The target is the BTB domain of mouse Kelch-like protein 22. Its site combines a helical patch, carrying aromatic and methionine side chains, with an exposed strand and the histidine-glycine loop that follows it.

Target sequence: FDVVLVVEGKHIEAHRILLAASCDYFRGMFAGGLKEMEQEEVLIHGVSYNAMCQILHFIYTSELELSL

The starting binder is an antibody Fv: VH: QVQLVQSGAEVKKPGASVKVSCKASGYTLTMYAIHWVRQAPGQGLEWMGWINPDFGSTNYAQKVQGRVTMTADTSTSTAYMDLRSLRSDDTAVYYCARGTPYGRLDVWGQGTTVTVSS VL: DIVMTQTPLSLSVTPGQPASISCKSSQSVLFKKNLNVLYWYLQKPGQPPQLLINEASKRASGVPDRFSGSGSGTDFTLKISRVEAEDVGIYYCMQELEEPFTFGQGTKVEIK

Predicted structure:
């Protein structure tokens, strides 16, 4: 892992390249030259922990559960 | 050049609704959140909420919770803020601004004046 | 909610002189050990706000080096080393650590 997402106070370990390749939002965050490229831990607003877990499950397993 | 262009001024009566548009150009709408911030005449800035166009998620400030809906149309690169049940204290300039995951508001729209009067 | 308190609310400055604006938060806005989620904006007359300072101390792109930010936790300062006519407007601090995101009341800077 090369980044920790902090969502509603909970930590999720992830890979910048997978996130950026899979979601425009993370592409804007990591590949767009923003300061977040340099952070080991990234504070995330805008997605609940449960929604983030579903998004990451899809990214890492190629399956997405769209019901929330 | 990154730009947010908002819809024109609105005059409304109490109890009506207003829908303000915010058209993004020069970047991909889904790469950033869109925040809405308002400023009553002679007053400071008040954050109203944001929409994440990529995930479709929203969060609203409690003061406007239940009266506001924020949406985005990625095919037109346009975000919208719909404020319902208008009151005279909703009179303000409404701004859209794009934000990073930390909410850094680096590009702002020109503002939309909404006047609510009887 | 995190309350942001700015002082002074109004500041009249002779051109070429320094200016200093205080922003205090009701709770720490420090994320982990090193990231103050605190931003400064300038709203020039008749314009929308514009970003000046990221993360308490880092100037945004295109911002002159006469602007500097400092502080950590709950106490923050924006300094203008030599105020110019184009610096007139209302300065806001904003925290983005916890929703709802909140602004200070604003500090109006005028030229004497």
């Amino acid at each position: 892992f090369d980044v920790v997402l902090v969502v509603e106070g909970k930590h999720i370990e992830a890979h910048r390249i997978l996130l950026a390749a899979s979601c425009d939002y993370f592409r804007g965050m990591f590949a767009g030259g923003l300061k977040e490229m340099e952070q080991e831990e990234v504070l995330i607003h805008g997605v609940s922990y449960n929604a983030m877990c579903q998004i990451l499950h899809f990214i890492y397993t190629s399956e997405l559960e769209l019901s929330l | 050049q990154v730009q947010l262009v908002q819809s024109g001024a609105e005059v409304k009566k109490p109890g009506a609704s207003v829908k303000v548009s915010c058209k993004a150009s020069g970047y991909t709408l889904t790469m950033y959140a869109i925040h809405w911030v308002r400023q009553a005449p002679g007053q400071g800035l008040e954050w109203m909420g944001w929409i994440n166009p990529d995930f479709g998620s929203t969060n609203y400030a409690q003061k406007v919770q239940g009266r506001v809906t924020m949406t985005a149309d990625t095919s037109t690169s346009t975000a919208y803020m719909d404020l319902r049940s208008l009151r005279s204290d909703d009179t303000a300039v409404y701004y859209c601004a794009r934000g990073t995951p930390y909410g850094r508001l680096d590009v702002w729209g020109q503002g939309t004046t909404v006047t609510v009067s009887s | 909610d995190i309350v942001m308190t700015q002082t002074p609310l109004s500041l009249s400055v002779t051109p070429g002189q320094p200016a200093s604006i205080s922003c205090k938060s009701s709770q720490s806005v420090l994320f982990k050990k090193n990231l103050n989620v605190l931003y400064w904006y300038l709203q020039k007359p008749g314009q929308p706000p514009q970003l000046l300072i990221n993360e308490a101390s880092k100037r945004a792109s295109g911002v002159p080096d006469r602007f500097s930010g400092s502080g950590s936790g709950t106490d923050f300062t924006l300094k203008i080393s030599r105020v110019e006519a184009e610096d007139v407007g209302i300065y806001y601090c904003m925290q983005e650590l916890e929703e709802p995101f909140t602004f200070g009341q604003g500090t109006k800077v005028e030229i004497k």

All structures and binding effects described here are computed predictions, not measurements. Numbering runs sequentially along each chain. Binder residues are labelled heavy or light, and unlabelled residues belong to the target. Each trial is compared with the current lead, initially the starting design.

## Trial 1: heavy T100H

For this binder, heavy T100H is predicted to be about binding-neutral. In CDR-H3, heavy Thr100 only grazes target Glu36, whereas histidine reaches Leu34 and hydrogen-bonds to the Gly28 backbone. Meanwhile, light Glu55 loses its packing against Lys35 and sits near the like-charged Glu36, which may cancel the gain. The mutation is not kept.

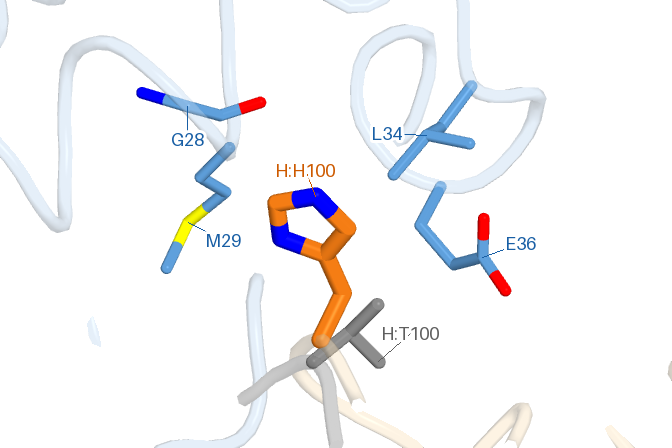
Heavy T100H, with the old side chain in gray, the new one in orange, and target Gly28, Met29, Leu34 and Glu36 in blue. Dashes in these pictures mark polar contacts in a single prediction; the discussion ignores those that don't recur across predictions.

## Trial 2: light N54Q

Under the light N54Q variant, interaction with the target is expected to be essentially unaffected. The framework residue light Asn54 rests against Lys35, and the longer glutamine finds no stable partner. That contact seems to be worth little, and the starting design stays.

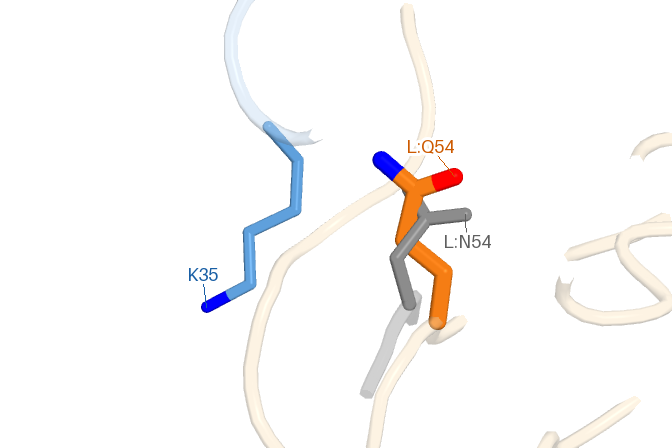
Light N54Q beside target Lys35.

## Trial 3: heavy M31S + heavy S57N

Once heavy M31S + heavy S57N is introduced, the Fv becomes a far tighter binder in the prediction. In CDR-H1, serine gives up the packing of heavy Met31 against Asp24, Arg27 and Gly28. In CDR-H2, heavy Ser57 hydrogen-bonds to the Gly46 backbone, while asparagine only skims that loop and Ala51.

The gains appear nearby: heavy Asn52 now bonds to the Gly46 backbone, heavy Trp50 meets Val47, and heavy Ala33 replaces heavy Asn52 against Tyr25. Better seating may outweigh the losses, which include the salt bridge from heavy Arg104 to Glu36. This trial cannot separate the mutations, and both enter the current lead.

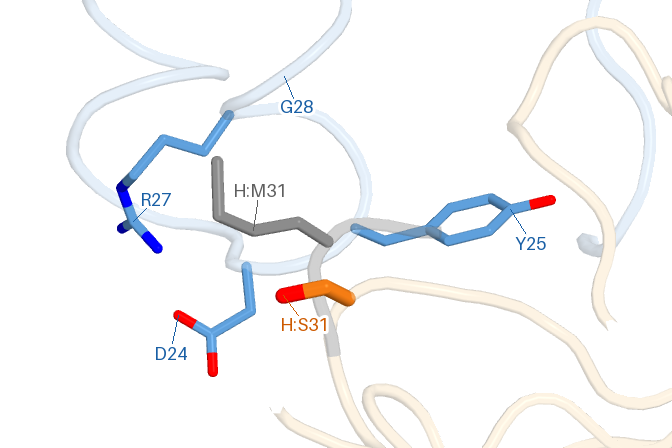
Heavy M31S with target Asp24, Tyr25, Arg27 and Gly28.

## Trial 4: light E96G

Here light E96G raises predicted binding. This CDR-L3 position hydrogen-bonds to His45 through its backbone, which glycine does too. With the side chain gone, light Glu99 packs against and hydrogen-bonds to His45, and heavy Tyr102 settles onto Leu43. Removing bulk or charge plausibly lets these neighbours close in. The mutation is carried forward.

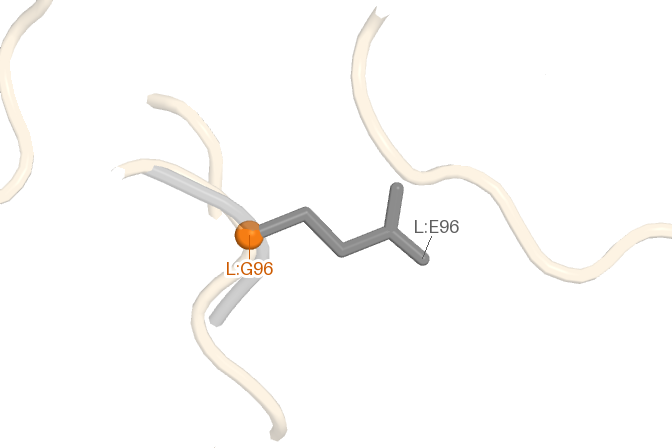
Light E96G, with no target residue near enough to be drawn.

## Trial 5: heavy R104E

For this binder, heavy R104E is computed to be roughly binding-neutral. In the current lead, heavy Arg104 of CDR-H3 again forms a salt bridge with Glu36. Glutamate makes no lasting contact, and the newly gained packing on Leu43 and His45 also goes. The tolerated charge reversal suggests that the bridge is dispensable, but with no gain, arginine stays.

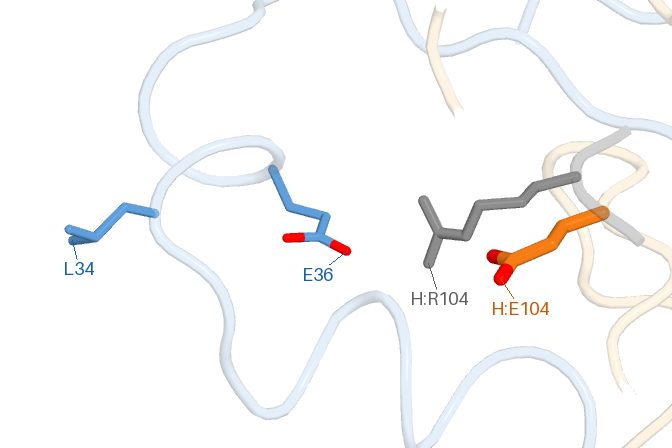
Heavy R104E near target Leu34 and Glu36.

## Trial 6: heavy D54R + light F31M

Under the heavy D54R + light F31M variant, interaction is predicted to be strongly disfavoured. Heavy Asp54 in CDR-H2 hydrogen-bonds to the backbone of Asp24 and Tyr25, and light Phe31 in CDR-L1 covers Val6, Glu41, Val42 and Leu43. The variant cannot be placed reliably on the target. Arginine cannot accept hydrogen bonds as aspartate does, and methionine lacks a flat ring, so either could be responsible. Both are dropped.

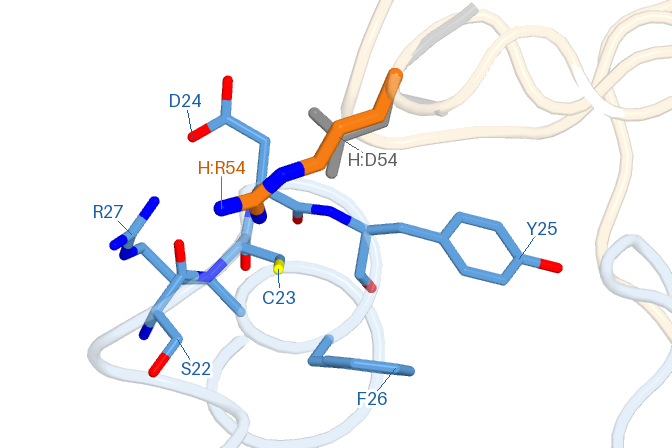
Heavy D54R, laid onto the earlier design's pose, with target residues Ser22 through Arg27.

## Trial 7: heavy R104S

Once heavy R104S is introduced, the Fv is expected to become a much weaker binder. The Glu36 salt bridge disappears and light Glu99 stops packing against His45, while heavy Tyr102 picks up Leu34. Glutamate at this position suffers those same losses without penalty, so the contacts do not explain the drop. The current lead stands.

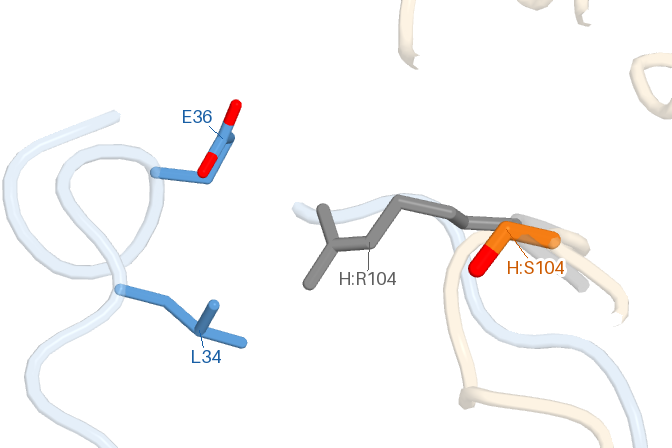
Heavy R104S near target Leu34 and Glu36.

## Trial 8: heavy D54L

Here heavy D54L sharply lowers modelled binding. Leucine still touches Tyr25 but cannot make the aspartate's hydrogen bonds to the target backbone. Heavy Thr30 also loses Asp24 and heavy Phe55 loses Cys23, although heavy Asn57 gains a bond to Ser48. The carboxylate apparently anchors this region at the start of the helix, despite the like charge on Asp24. Aspartate is retained.

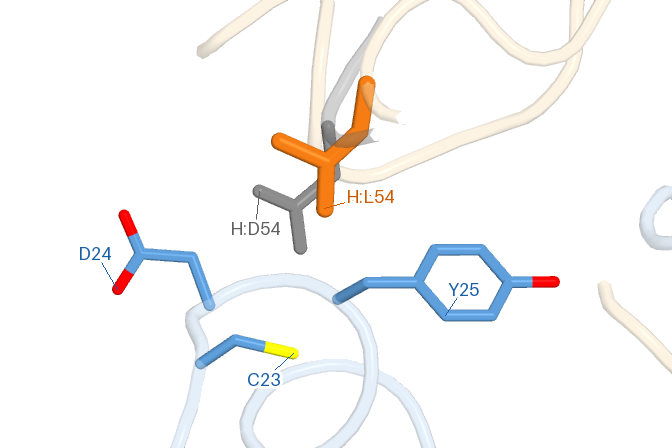
Heavy D54L with target Cys23, Asp24 and Tyr25.

## Trial 9: heavy P101A

For this binder, heavy P101A is predicted to hinder binding severely. Heavy Pro101 in CDR-H3 nestles among Met29, Met37 and Ile44, with a backbone-to-backbone hydrogen bond to His45. The alanine variant yields no trustworthy complex and is discarded. The ring probably both fills a hydrophobic hollow and holds the loop in shape.

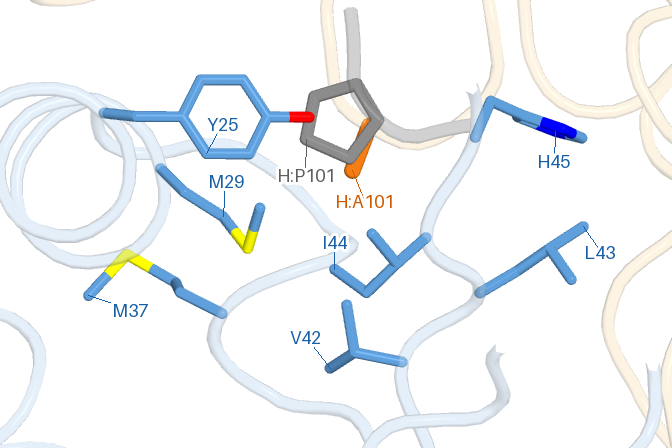
Heavy P101A among target residues including Met29, Met37, Ile44 and His45.

## Trial 10: heavy N57S + heavy Y102N

Under the heavy N57S + heavy Y102N variant, the computed interaction is largely unaffected. Heavy position 57 makes only glancing contact either way. Heavy Tyr102 lies across Glu36, Met37, Val42 and Leu43 and bonds to the target backbone, whereas asparagine keeps just the packing on Glu36. The contacts do not show why so much can be lost so cheaply. Neither mutation is adopted.

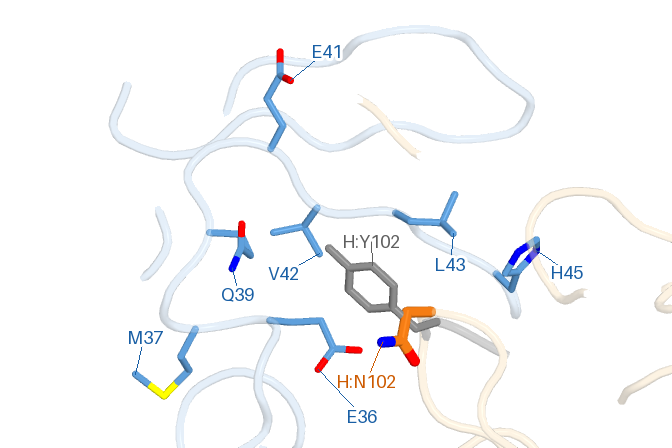
Heavy Y102N with target residues including Glu36, Met37, Val42 and Leu43.

## Trial 11: heavy S31M

Once heavy S31M is introduced, the Fv becomes a tighter binder in the model. Serine hardly reaches the helix, while the restored methionine lies along Asp24, Arg27 and Gly28, presumably burying more surface. This suggests that the gain in trial 3 comes from heavy S57N, though the neutral result of trial 10 leaves some doubt. Heavy Met31 joins the current lead.

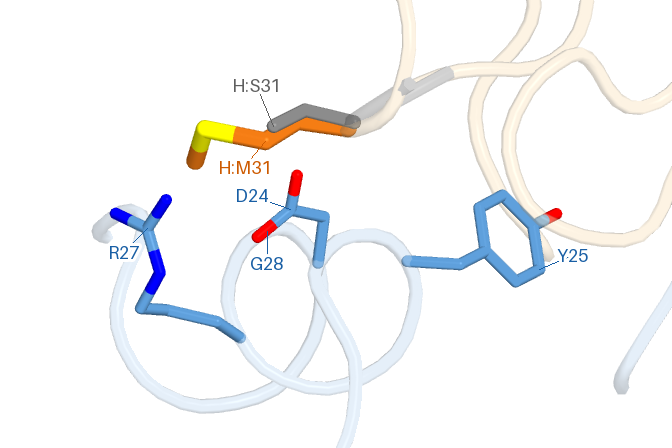
Heavy S31M with target Asp24, Tyr25, Arg27 and Gly28.

## Trial 12: light E55Y + light L97I

Here light E55Y + light L97I greatly lowers predicted binding. Light Glu55 in CDR-L2 sits near the like-charged Glu36, and light Leu97 in CDR-L3 merely brushes Leu43 and His45. These modest contacts do not account for the result, and the variant has no dependable bound structure. A bulky ring or a beta-branched side chain might disturb the loops. Both mutations are rejected.

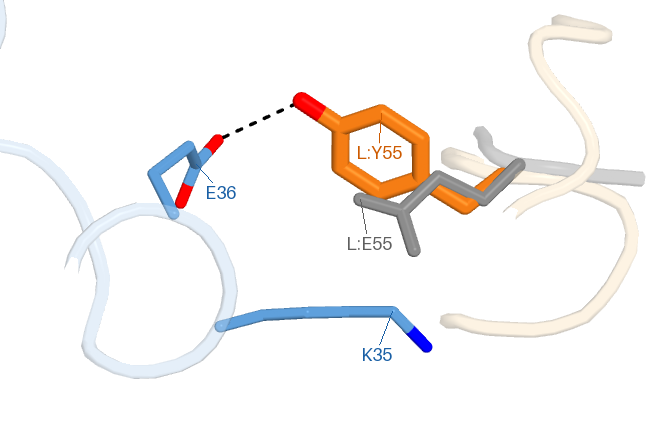
Light E55Y beside target Lys35 and Glu36.

## Trial 13: heavy P101A + heavy Y102N

For this binder, heavy P101A + heavy Y102N is expected to hinder binding badly. Alanine scarcely reaches Met29 and loses the proline's contacts with Met37, Ile44 and His45. Asparagine hydrogen-bonds to Gln39 and the Leu43 backbone but lacks the tyrosine's broad packing. Given trial 9, losing the proline could be enough to cause the drop. The current lead is unchanged.

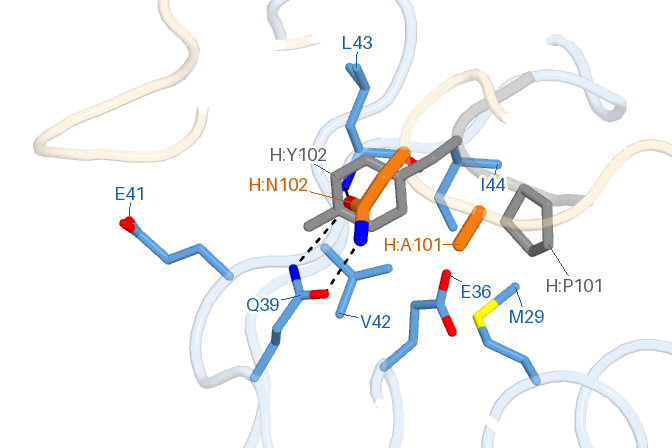
Heavy P101A + heavy Y102N with target residues including Met29, Gln39, Leu43 and Ile44.

## Trial 14: light K32N + light N34T

Under the light K32N + light N34T variant, predicted interaction stays about the same. In CDR-L1, light Lys32 hydrogen-bonds to His11 and forms a salt bridge with Glu41, while its replacement only rests against Glu41. Light Thr34 loses the faint touch that asparagine makes on Gln39. A new bond from the light Leu97 backbone to His45 may compensate, or these polar contacts may simply add little. The pair is not kept.

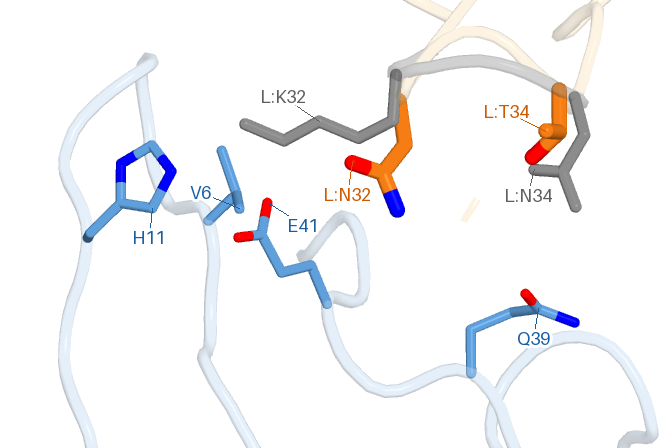
Light K32N + light N34T with target Val6, His11, Gln39 and Glu41.

## Trial 15: heavy N57A + heavy R104S

Once heavy N57A + heavy R104S is introduced, the Fv is predicted to become a far weaker binder. The pair removes an amide that skirts the Gly46 loop and the arginine that pairs with Glu36, and no reliable binding arrangement emerges. Heavy R104S is already damaging alone, so this says little about the alanine. Neither goes forward.

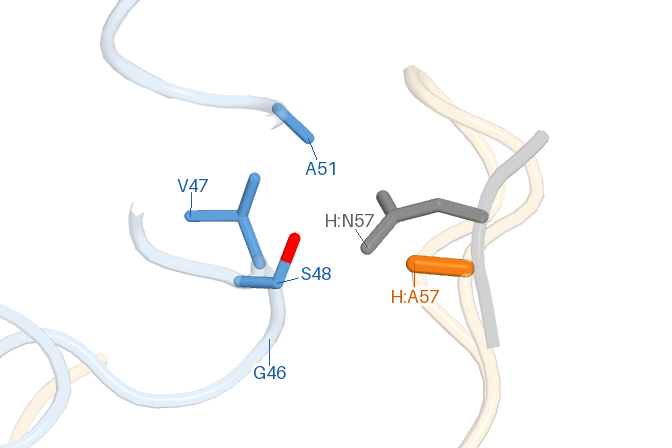
Heavy N57A with target Gly46, Val47, Ser48 and Ala51.

## Trial 16: light K32V + light E99L

Here light K32V + light E99L steeply lowers computed binding. These hydrophobic side chains cannot reproduce the polar bonds of light Lys32 to His11 and Glu41, or of light Glu99 to His45. The variant's placement is uncertain. Since trial 14 tolerates losing the lysine, the glutamate is a reasonable suspect, but valine could also fit poorly. Both are set aside.

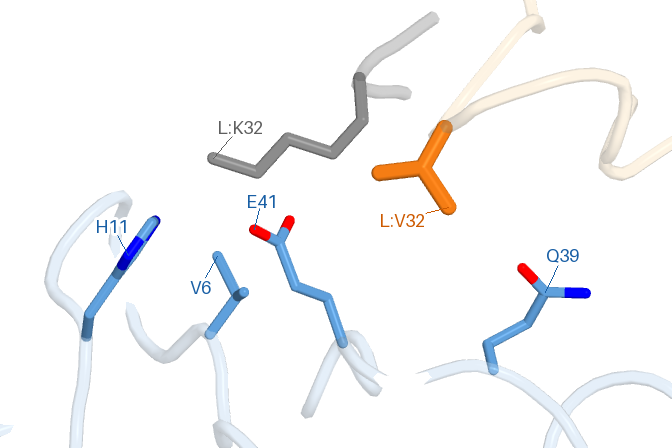
Light K32V with target Val6, His11, Gln39 and Glu41.

## Trial 17: heavy W50Y

For this binder, heavy W50Y strongly hinders binding in the prediction. Heavy Trp50 in CDR-H2 lies against Gly46 and Val47. Tyrosine instead contacts His45 and Gly46 and hydrogen-bonds to their backbone, and light Glu99 gains a bond to the Gly46 backbone. However, packing is lost at Val47, and also between heavy Pro101 and Met37, light Phe31 and Val42, and light Val37 and Leu43. The added hydrogen bonds seem a poor trade for that hydrophobic fit, and tryptophan stays.

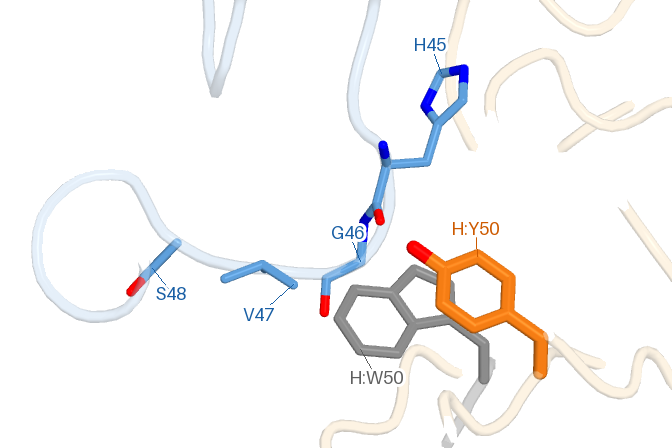
Heavy W50Y with target His45, Gly46, Val47 and Ser48.

## Trial 18: heavy P101A + heavy R104A

Under the heavy P101A + heavy R104A variant, interaction is expected to be heavily disfavoured. Heavy Ala101 keeps the His45 backbone bond and touches Tyr25 and Met29, but misses Met37 and Ile44. Heavy Ala104 loses Glu36, and heavy Tyr102 lets go of Met37 and the Leu43 backbone. CDR-H3 appears to loosen, although the cost cannot be divided between the mutations. Neither is kept.

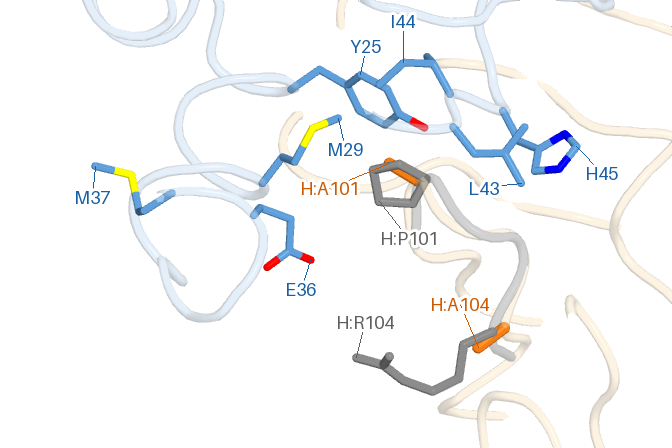
Heavy P101A + heavy R104A with target residues including Met29, Glu36, Met37, Ile44 and His45.

## The best design and what the target wants

The best design is the lead from trial 11, which differs from the start by heavy S57N + light E96G. It is predicted to bind far better than the start, with a confidently modelled interface.

Final sequence: VH: QVQLVQSGAEVKKPGASVKVSCKASGYTLTMYAIHWVRQAPGQGLEWMGWINPDFGNTNYAQKVQGRVTMTADTSTSTAYMDLRSLRSDDTAVYYCARGTPYGRLDVWGQGTTVTVSS VL: DIVMTQTPLSLSVTPGQPASISCKSSQSVLFKKNLNVLYWYLQKPGQPPQLLINEASKRASGVPDRFSGSGSGTDFTLKISRVEAEDVGIYYCMQGLEEPFTFGQGTKVEIK

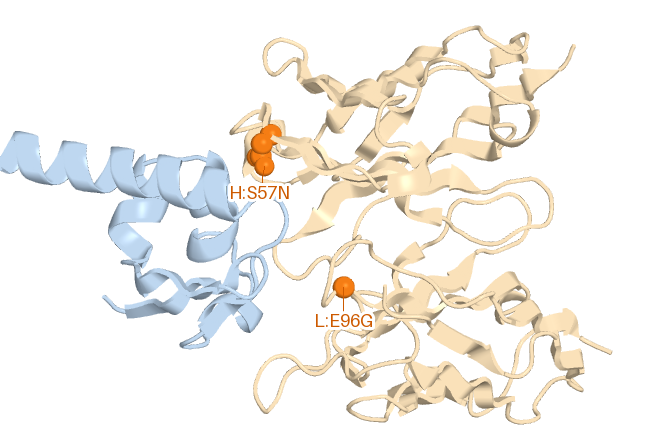
The whole final complex, with the target in pale blue, the binder in pale orange and the side chains that differ from the start as orange spheres.

The predictions favour close hydrophobic packing, held in place by hydrogen bonds to the target backbone. At the helix, that means aspartate at heavy 54 to bond to Asp24 and Tyr25, with a long methionine at heavy 31 alongside. In the middle, it means proline at heavy 101 against Met29, Met37 and Ile44, and tryptophan at heavy 50 over Gly46 and Val47. Heavy Phe55 and light Phe31 supply further aromatic packing, though neither is tested alone.

Around His45 and its loop, the predictions favour glycine at light 96, probably with a polar partner such as light Glu99 and an asparagine at heavy 57. Heavy Tyr102 and light Lys32 look more negotiable, since each gives way to asparagine in a neutral pair. Heavy 104 accepts arginine or glutamate but not serine, so a long polar side chain may matter more than the sign of its charge.

The changes to avoid, on these predictions, are removing the proline, replacing the backbone-binding aspartate with a hydrophobic residue, and trading the tryptophan's packing for extra hydrogen bonds.